Target: large ribosomal subunit protein uL22 from the Microgenomates group.

Target sequence: MTEITAYSKYIRISPKKVRLVAETIAGLSPIAALQQLAFLKKGAAQLVAETLKSAIANAENNLKIKKEDLKIKTIEIGEGPRLKRWRAVARGAAHPYKRRTSHIKVILEEIEKGKEKTRGSESKS

Starting binder: GDEGDTEEDLEEMRPILKPLMMVIVPESRDPRKSYLLRLRYLKELARARSLRQMRDIIRRFRAAVAAQ

Predicted complex (target, then binder):
């Protein structure tokens, strides 16, 4: 089994949010997942999509594996550093808070094509 | 410090997760069963009060989809 990886580090979205997206799409093919995430174009979905796209490109360019021959093995989410931020509150005041960051690792693997899809057989020949 | 999940966090995630939950159901011998399963878990997602609850809902949903 060949594993293909891609990383995105220091993503300015909390690990909880990124994990929700990653776990939701873990059962899809990489192509289907990429299409759905790219369509959303929002926050955590966009960031997971970009990392997934990089992993697919690595497989195609470096290992010459077709994207339809890939499956998502896992998407690992790590905690990154917390960043100090300010938010506006009532009456124009600003309050400090810490924004969490994440690291995304997408791991793909090649599907073994040991079985052909069952062909339709014409039973009346 | 750390902050608990806010309503803004939940409102951010629902519109991302809902469409994804609609598409992750594999082809099933019983499409009506798959549709009803999806509606059940989307209803739970709408009522979730934390990101941890959302994660638990998604994990249960995916397990239920895999079992059908």
């Amino acid at each position: 089994m060949t594993e293909i990886t891609a990383y995105s580090k220091y993503i300015r979205i909390s690990p909880k949010k990124v994990r929700l997206v990653a776990e939701t799409i873990a059962g899809l093919s990489p192509i289907a997942a990429l299409q759905q995430l790219a369509f959303l174009k929002k926050g955590a979905a966009q960031l997971v999509a970009e990392t997934l796209k990089s992993a697919i490109a690595n497989a195609e360019n470096n290992l010459k594996i077709k994207k339809e021959d890939l499956k998502i093995k896992t998407i690992e989410i790590g905690e990154g550093p917390r960043l100090k931020r300010w938010r506006a509150v009532a009456r124009g005041a600003a309050h400090p808070y810490k924004r969490r960051t994440s690291h995304i690792k997408v791991i793909l693997e090649e599907i073994e094509k040991g079985k052909e899809k069952t062909r339709g057989s014409e039973s009346k020949s | 410090g750390d902050e608990g999940d806010t309503e803004e966090d939940l409102e951010e995630m629902r519109p991302i997760l809902k469409p994804l939950m609609m598409v992750i159901v594999p082809e099933s011998r019983d499409p009506r069963k798959s549709y009803l399963l999806r509606l059940r878990y989307l209803k739970e997602l709408a009522r979730a009060r934390s990101l941890r609850q959302m994660r638990d809902i998604i994990r249960r949903f995916r397990a239920a989809v895999a079992a059908q």

All structures and effects on binding described here come from computation, not from experiment.

## Mutant 1

Pro15Thr, Leu51Ile and Arg62Lys together outperform the starting binder in silico. In helix 1, Thr15 rests against target Lys42, which proline only grazed. In helix 3, Ile51 keeps leucine's contacts with target Lys16, Lys17 and Leu20, and Lys62 keeps the hydrogen bond to the backbone of target Glu23. Binder Ile16 gains target Leu40 and Ala45, so helix 1 may sit better, though no single substitution can be credited. This becomes the parent sequence.

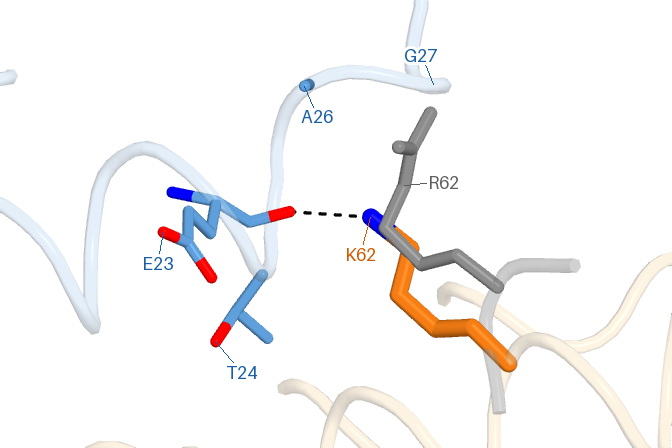
Arg62Lys near target Glu23, Thr24 and Ala26, with the old side chain gray, the new one orange and target residues blue. The close-ups each come from a single predicted structure, whose polar contacts are dashed; the text counts only contacts that most of the models share.

## Mutant 2

With Leu20Arg, Val23Ala and Ile58Gln, predicted binding is greatly reduced, and the model finds no reliable complex. In the parent, binder Leu20 lies against target Thr24, Ile25 and Leu37, Val23 against target Gln36, and Ile58 against target Leu20 and Thr24. Charged, smaller and polar replacements probably suit this largely hydrophobic surface poorly.

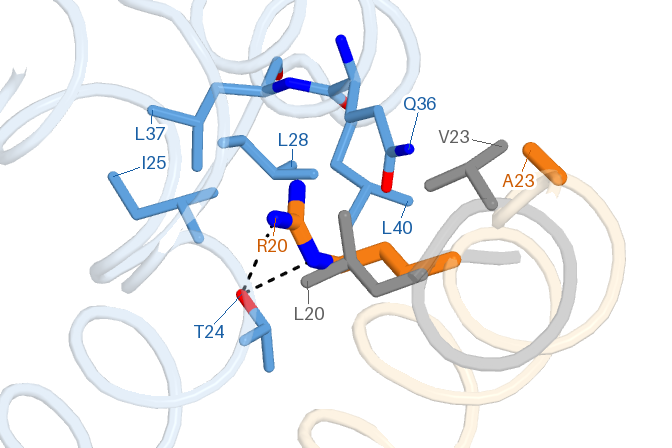
Leu20Arg and Val23Ala near target Thr24, Ile25, Gln36 and Leu37.

## Mutant 3

Ile16Asn, Leu17Phe and Ile58Val rank far worse, with no dependable placement of the binder. Binder Ile16 normally covers target Leu40, Lys42 and Ala45, while Leu17 and Ile58 share target Leu20 and Thr24. Added polarity, added bulk or shorter reach could each spoil that fit.

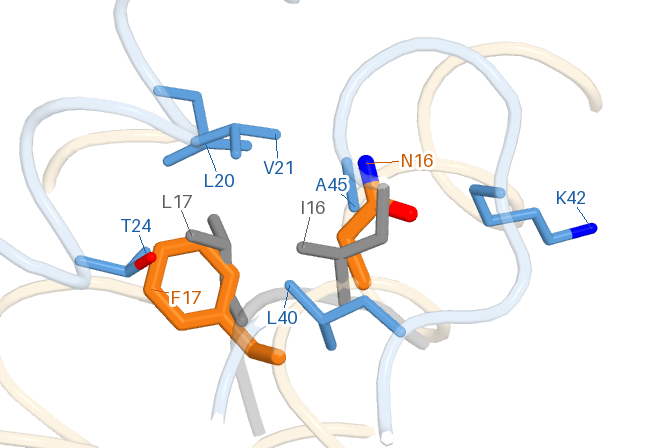
Ile16Asn and Leu17Phe near target Leu20, Thr24, Leu40 and Ala45.

## Mutant 4

The Asp5Gln, Ile16His and Arg55Val mutant is much less likely to bind, by the model, and its position is uncertain. It removes the charges behind two salt bridges, binder Asp5 to target Lys16 and binder Arg55 to target Glu23. It also offers a polar ring to target Leu40 and Ala45.

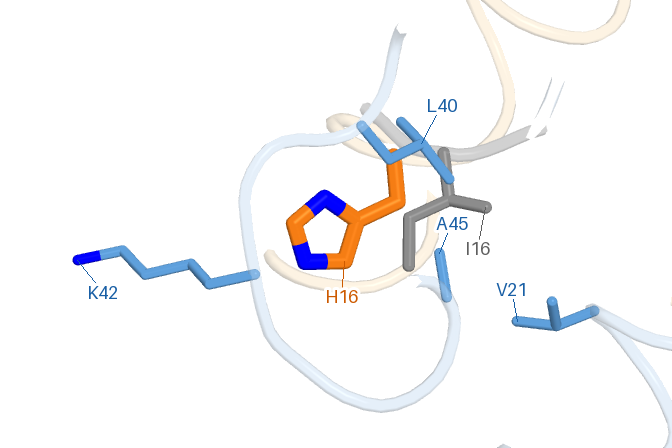
Ile16His near target Val21, Leu40, Lys42 and Ala45.

## Mutant 5

Met13Phe, Ile58Met and Arg59Met underperform badly in silico and yield no trustworthy complex. A rigid ring may not fit where flexible binder Met13 meets target Lys17 and Leu20. Met58 reshapes the contact with target Leu20 and Thr24, and Met59 cannot form arginine's salt bridge to target Glu23.

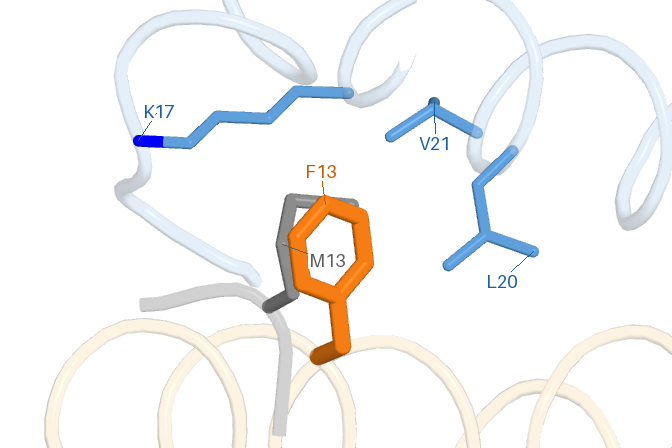
Met13Phe near target Lys17, Leu20 and Val21.

## Mutant 6

Asp9His, Leu20Tyr and Lys62Ala are predicted to bind far worse, without a settled arrangement. Binder position 9 loses the charge that pairs with target Lys17, and Ala62 has no side-chain donor for the target backbone. Tyrosine may also be too bulky beside target Ile25 and Leu37.

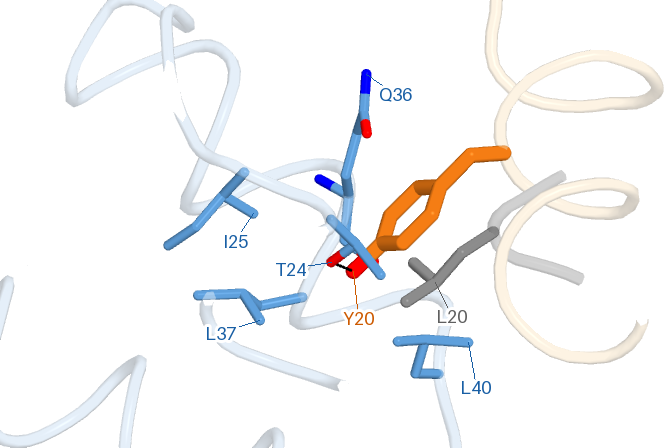
Leu20Tyr near target Thr24, Ile25 and Leu37.

## Mutant 7

Glu3Gln, Asp9Asn and Leu20Arg rank far worse, and the model cannot place the binder reliably. Binder Glu3, in a loop, has no lasting target contact. The likelier causes are the neutralized partner of target Lys17 and a charge facing target Ile25 and Leu37.

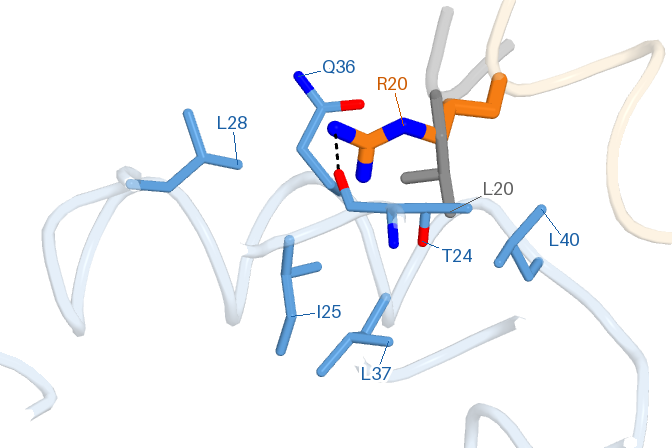
Leu20Arg near target Ile25, Leu37 and Leu40.

## Mutant 8

Arg38Tyr alone improves predicted binding. Neither side chain at this helix 2 position contacts the target steadily, so the effect is presumably indirect. Binder Val23 gains target Leu28 and Ala32, and binder Glu27 gains Leu28, while binder Leu20 and Ile24 lose target Thr24. This mutant is the new parent sequence.

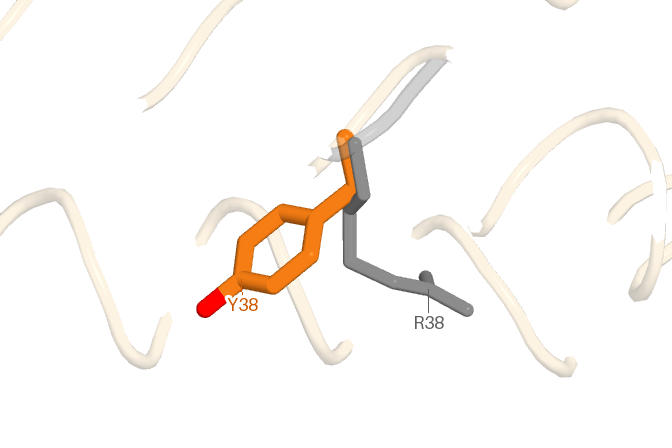
Arg38Tyr, with the old binder overlaid on the new pose and no target residue near enough to draw.

## Mutant 9

Lys62Asn underperforms the parent in silico. In the current parent, binder Lys62 hydrogen-bonds to the backbone of target Glu23, Thr24 and Ala26, where a helix ends. Asparagine only brushes Glu23, and binder Glu27 loses its contacts with target Leu28 and Ser29. Lysine's reach and positive charge probably suit the exposed carbonyls at this helix end.

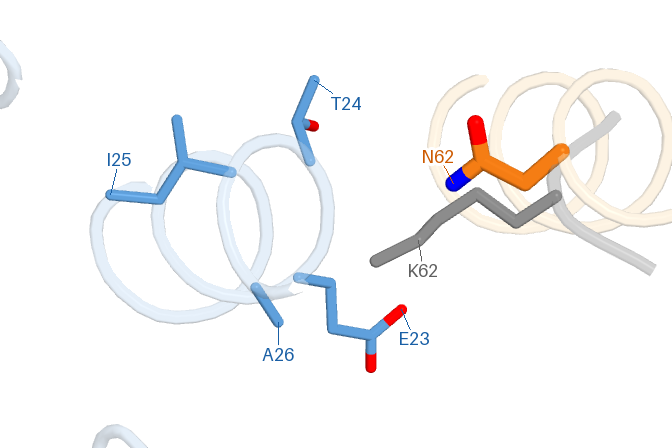
Lys62Asn near target Glu23, Thr24 and Ala26.

## Mutant 10

Leu20Ala, Met21Gln and Ile58Met greatly reduce predicted binding. Binder Ala20 contacts target Thr24, Gln36 and Leu40, but gives up leucine's hold on Ile25 and Leu37. Binder position 21 stays marginal, and Met58 keeps isoleucine's partners while adding target Glu23. Lost hydrophobic packing at binder position 20 is a plausible cause, though it is not isolated.

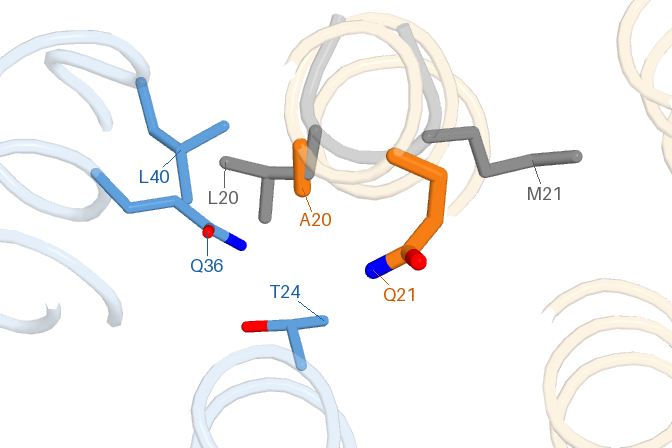
Leu20Ala and Met21Gln near target Thr24, Gln36 and Leu40, with the old binder overlaid on the new pose.

## Mutant 11

With Glu27Leu, Ile51Asp and Met54Lys, the binder ranks far worse and has no credible binding position. Leucine cannot make binder Glu27's hydrogen bond to the backbone of target Ser29. The other substitutions put charges where hydrophobic binder residues meet target Lys16 and Leu20.

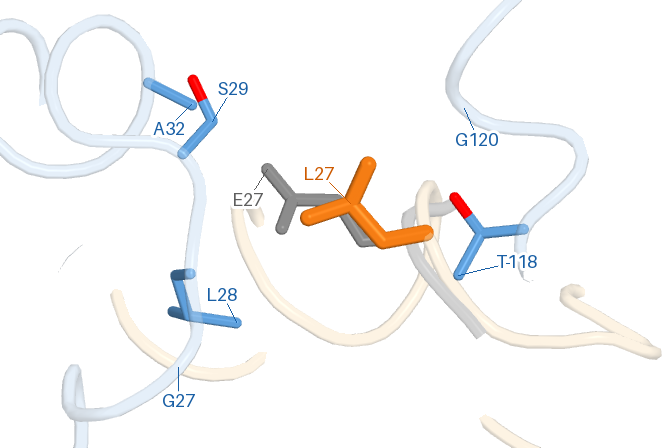
Glu27Leu near target Leu28, Ser29 and Ala32, with the mutant overlaid on the parent's pose.

## Mutant 12

The Asp5Thr, Glu12Asp and Ile16Ala mutant is less likely to bind, by the model. Binder Thr5 loses the salt bridge to target Lys16, although binder Asp2 picks one up. Asp12 keeps its charge but seems too short to pair with target Lys17. Ala16 only skims target Leu40 and Ala45, which isoleucine covered.

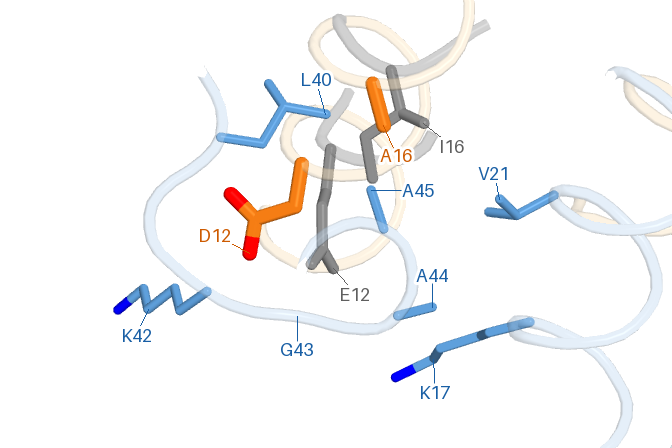
Ile16Ala and Glu12Asp near target Lys17, Leu40 and Ala45.

## Mutant 13

Lys18Arg, Pro26Glu and Lys43Ala are predicted to bind better. None of these binder positions has a steady target contact before or after, so direct contacts do not explain the gain. Replacing a proline may relax helix 1, where Pro19 gains target Gln36, Leu20 regains target Thr24 and Val23 loses target Ala32. All three substitutions enter the parent sequence.

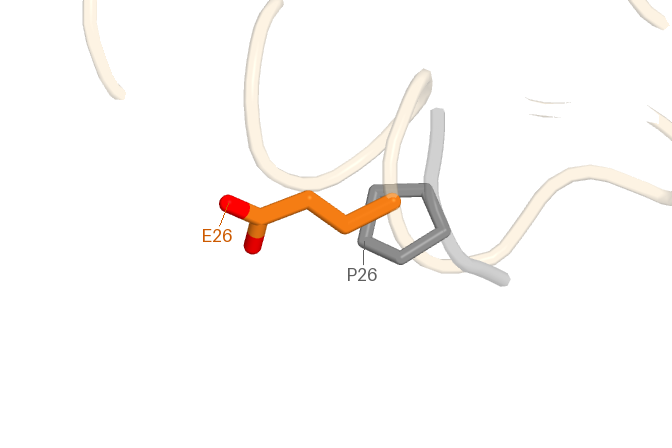
Pro26Glu, with no target residue near enough to draw.

## Mutant 14

Leu20Arg, Ile51Lys and Lys62Leu severely underperform in silico, leaving the complex unresolved. Arginine again faces target Ile25 and Leu37, binder Lys51 may be repelled by target Lys16 and Lys17, and Leu62 cannot make lysine's hydrogen bonds.

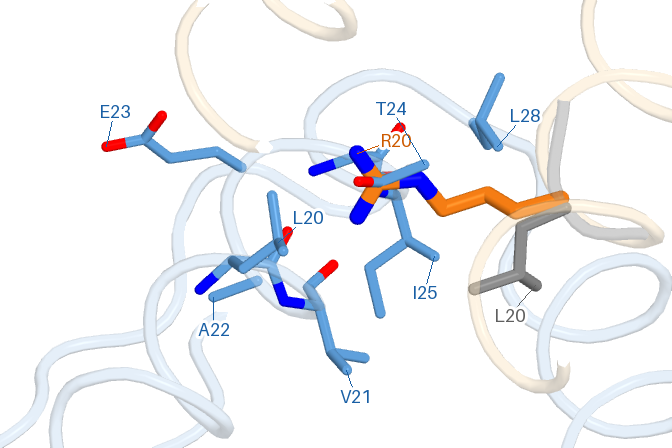
Leu20Arg near target Val21, Thr24 and Ile25, with the mutant overlaid on the parent's pose.

## Mutant 15

Pro19Thr, Met54Ala and Lys62Leu rank worse. Binder Thr19 keeps target Gln36 and adds Leu40, but Ala54 hardly reaches target Leu20, and Leu62 loses all the hydrogen bonds to the target's helix end. These losses apparently outweigh new contacts from binder Glu12 to target Lys42 and Gly43.

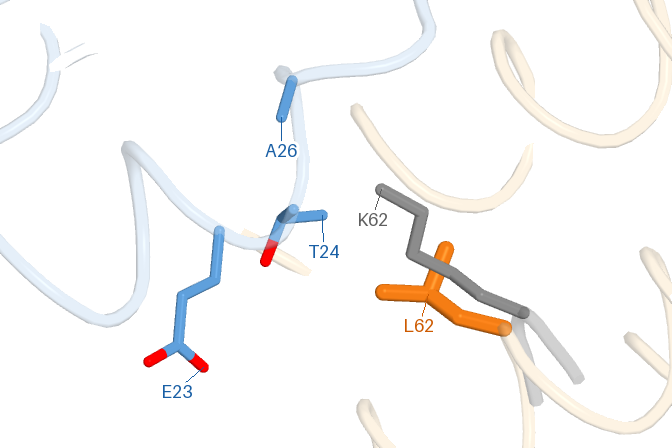
Lys62Leu near target Glu23, Thr24 and Ala26.

## Mutant 16

Ile16Leu reduces predicted binding. Leucine keeps target Leu40 and Ala45 and even adds Val21, so the contacts do not account for the drop. Since the asparagine, histidine and alanine mutants also fare worse, albeit with other substitutions, isoleucine's particular shape may matter here.

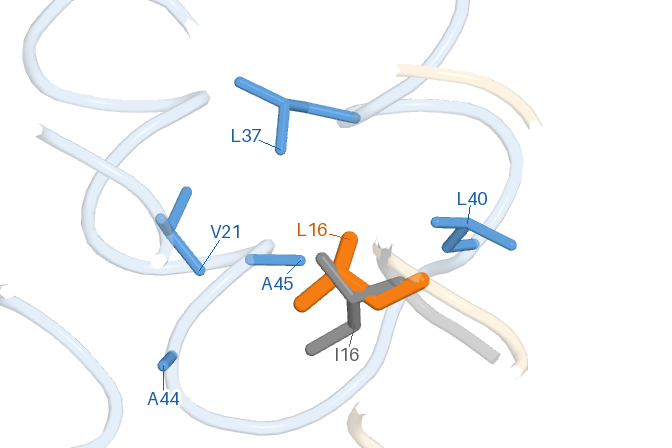
Ile16Leu near target Val21, Leu40 and Ala45.

## Mutant 17

Glu27Asn is predicted to bind worse. Binder Glu27 lies against target Ser29 and hydrogen-bonds to its backbone, whereas asparagine only grazes target Leu28, Ser29 and Ala32. Polarity alone seems insufficient without glutamate's length or charge.

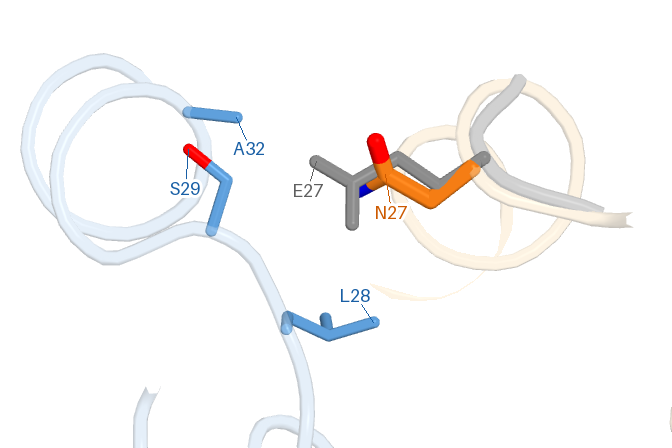
Glu27Asn near target Leu28, Ser29 and Ala32.

## Mutant 18

Asp9Met, Ile24Leu and Glu27Ile rank far worse. Binder Met9 still touches target Lys17 but forms no salt bridge, Leu24 keeps target Leu28, and Ile27 loses the bond to target Ser29. Binder Lys62 also lets go of the backbone of target Thr24 and Ala26. Losing several polar anchors at once may explain the size of the drop.

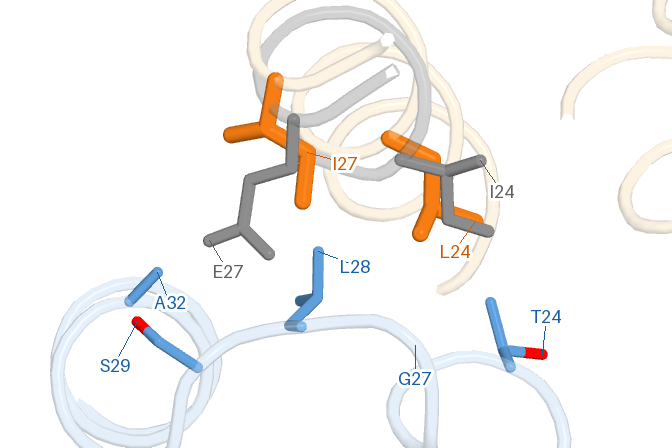
Glu27Ile and Ile24Leu near target Leu28, Ser29 and Ala32.

## Mutant 19

Glu27Leu on its own underperforms in silico. Leucine makes only glancing contact with target Leu28, Ser29 and Ala32, and binder Pro19 loses target Gln36. As with asparagine and isoleucine, the hydrogen bond to Ser29 is gone, which suggests that this bond is what makes glutamate valuable.

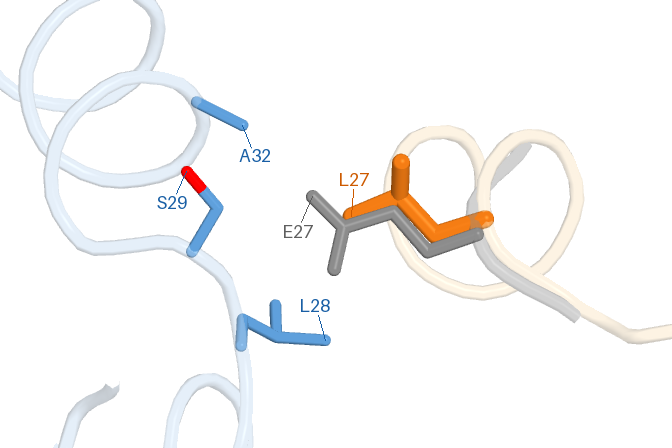
Glu27Leu near target Leu28, Ser29 and Ala32.

## Final design and target preferences

Mutant 13 is the best overall, ranking far better than the start with a confidently predicted interface. It carries Pro15Thr, Lys18Arg, Pro26Glu, Arg38Tyr, Lys43Ala, Leu51Ile and Arg62Lys.

Final binder: GDEGDTEEDLEEMRTILRPLMMVIVEESRDPRKSYLLYLRYLAELARARSIRQMRDIIRRFKAAVAAQ

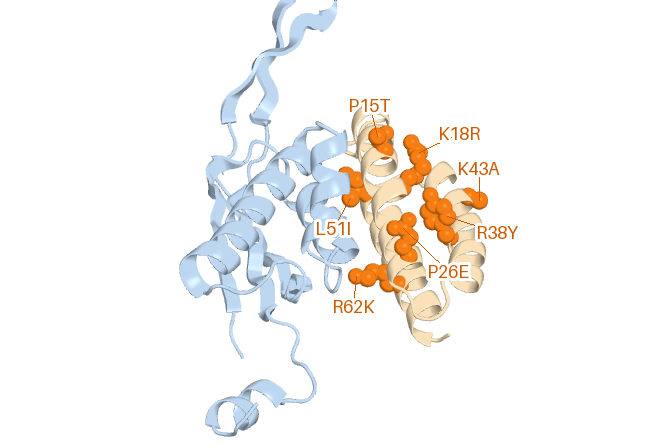
The final complex, with the target pale blue, the binder pale orange and side chains that differ from the start as orange spheres.

The predictions favor a hydrophobic face built from binder helices 1 and 3. Binder Leu20 meets target Thr24, Ile25 and Leu37, and Ile16 meets target Leu40 and Ala45, where even leucine ranks worse. Binder Met13, Leu17, Ile51, Met54 and Ile58 surround target Leu20, while Val23 and Ile24 cover target Leu28.

Around that face, they favor polar side chains of matching charge and reach: binder Asp5, Asp9 and Glu12 for target Lys16 and Lys17, and binder Arg55 and Arg59 for target Glu23. Single substitutions support two backbone anchors, binder Glu27 at target Ser29 and binder Lys62 at the helix end around target Glu23 to Ala26.

The model disfavors shortening those anchors or making them hydrophobic. Mutants that remove salt bridges, or put charged, aromatic or very small residues on the hydrophobic face, also rank worse, though that evidence comes from combined substitutions. Predicted gains come with conservative interface changes and with changes at positions that have little or no target contact.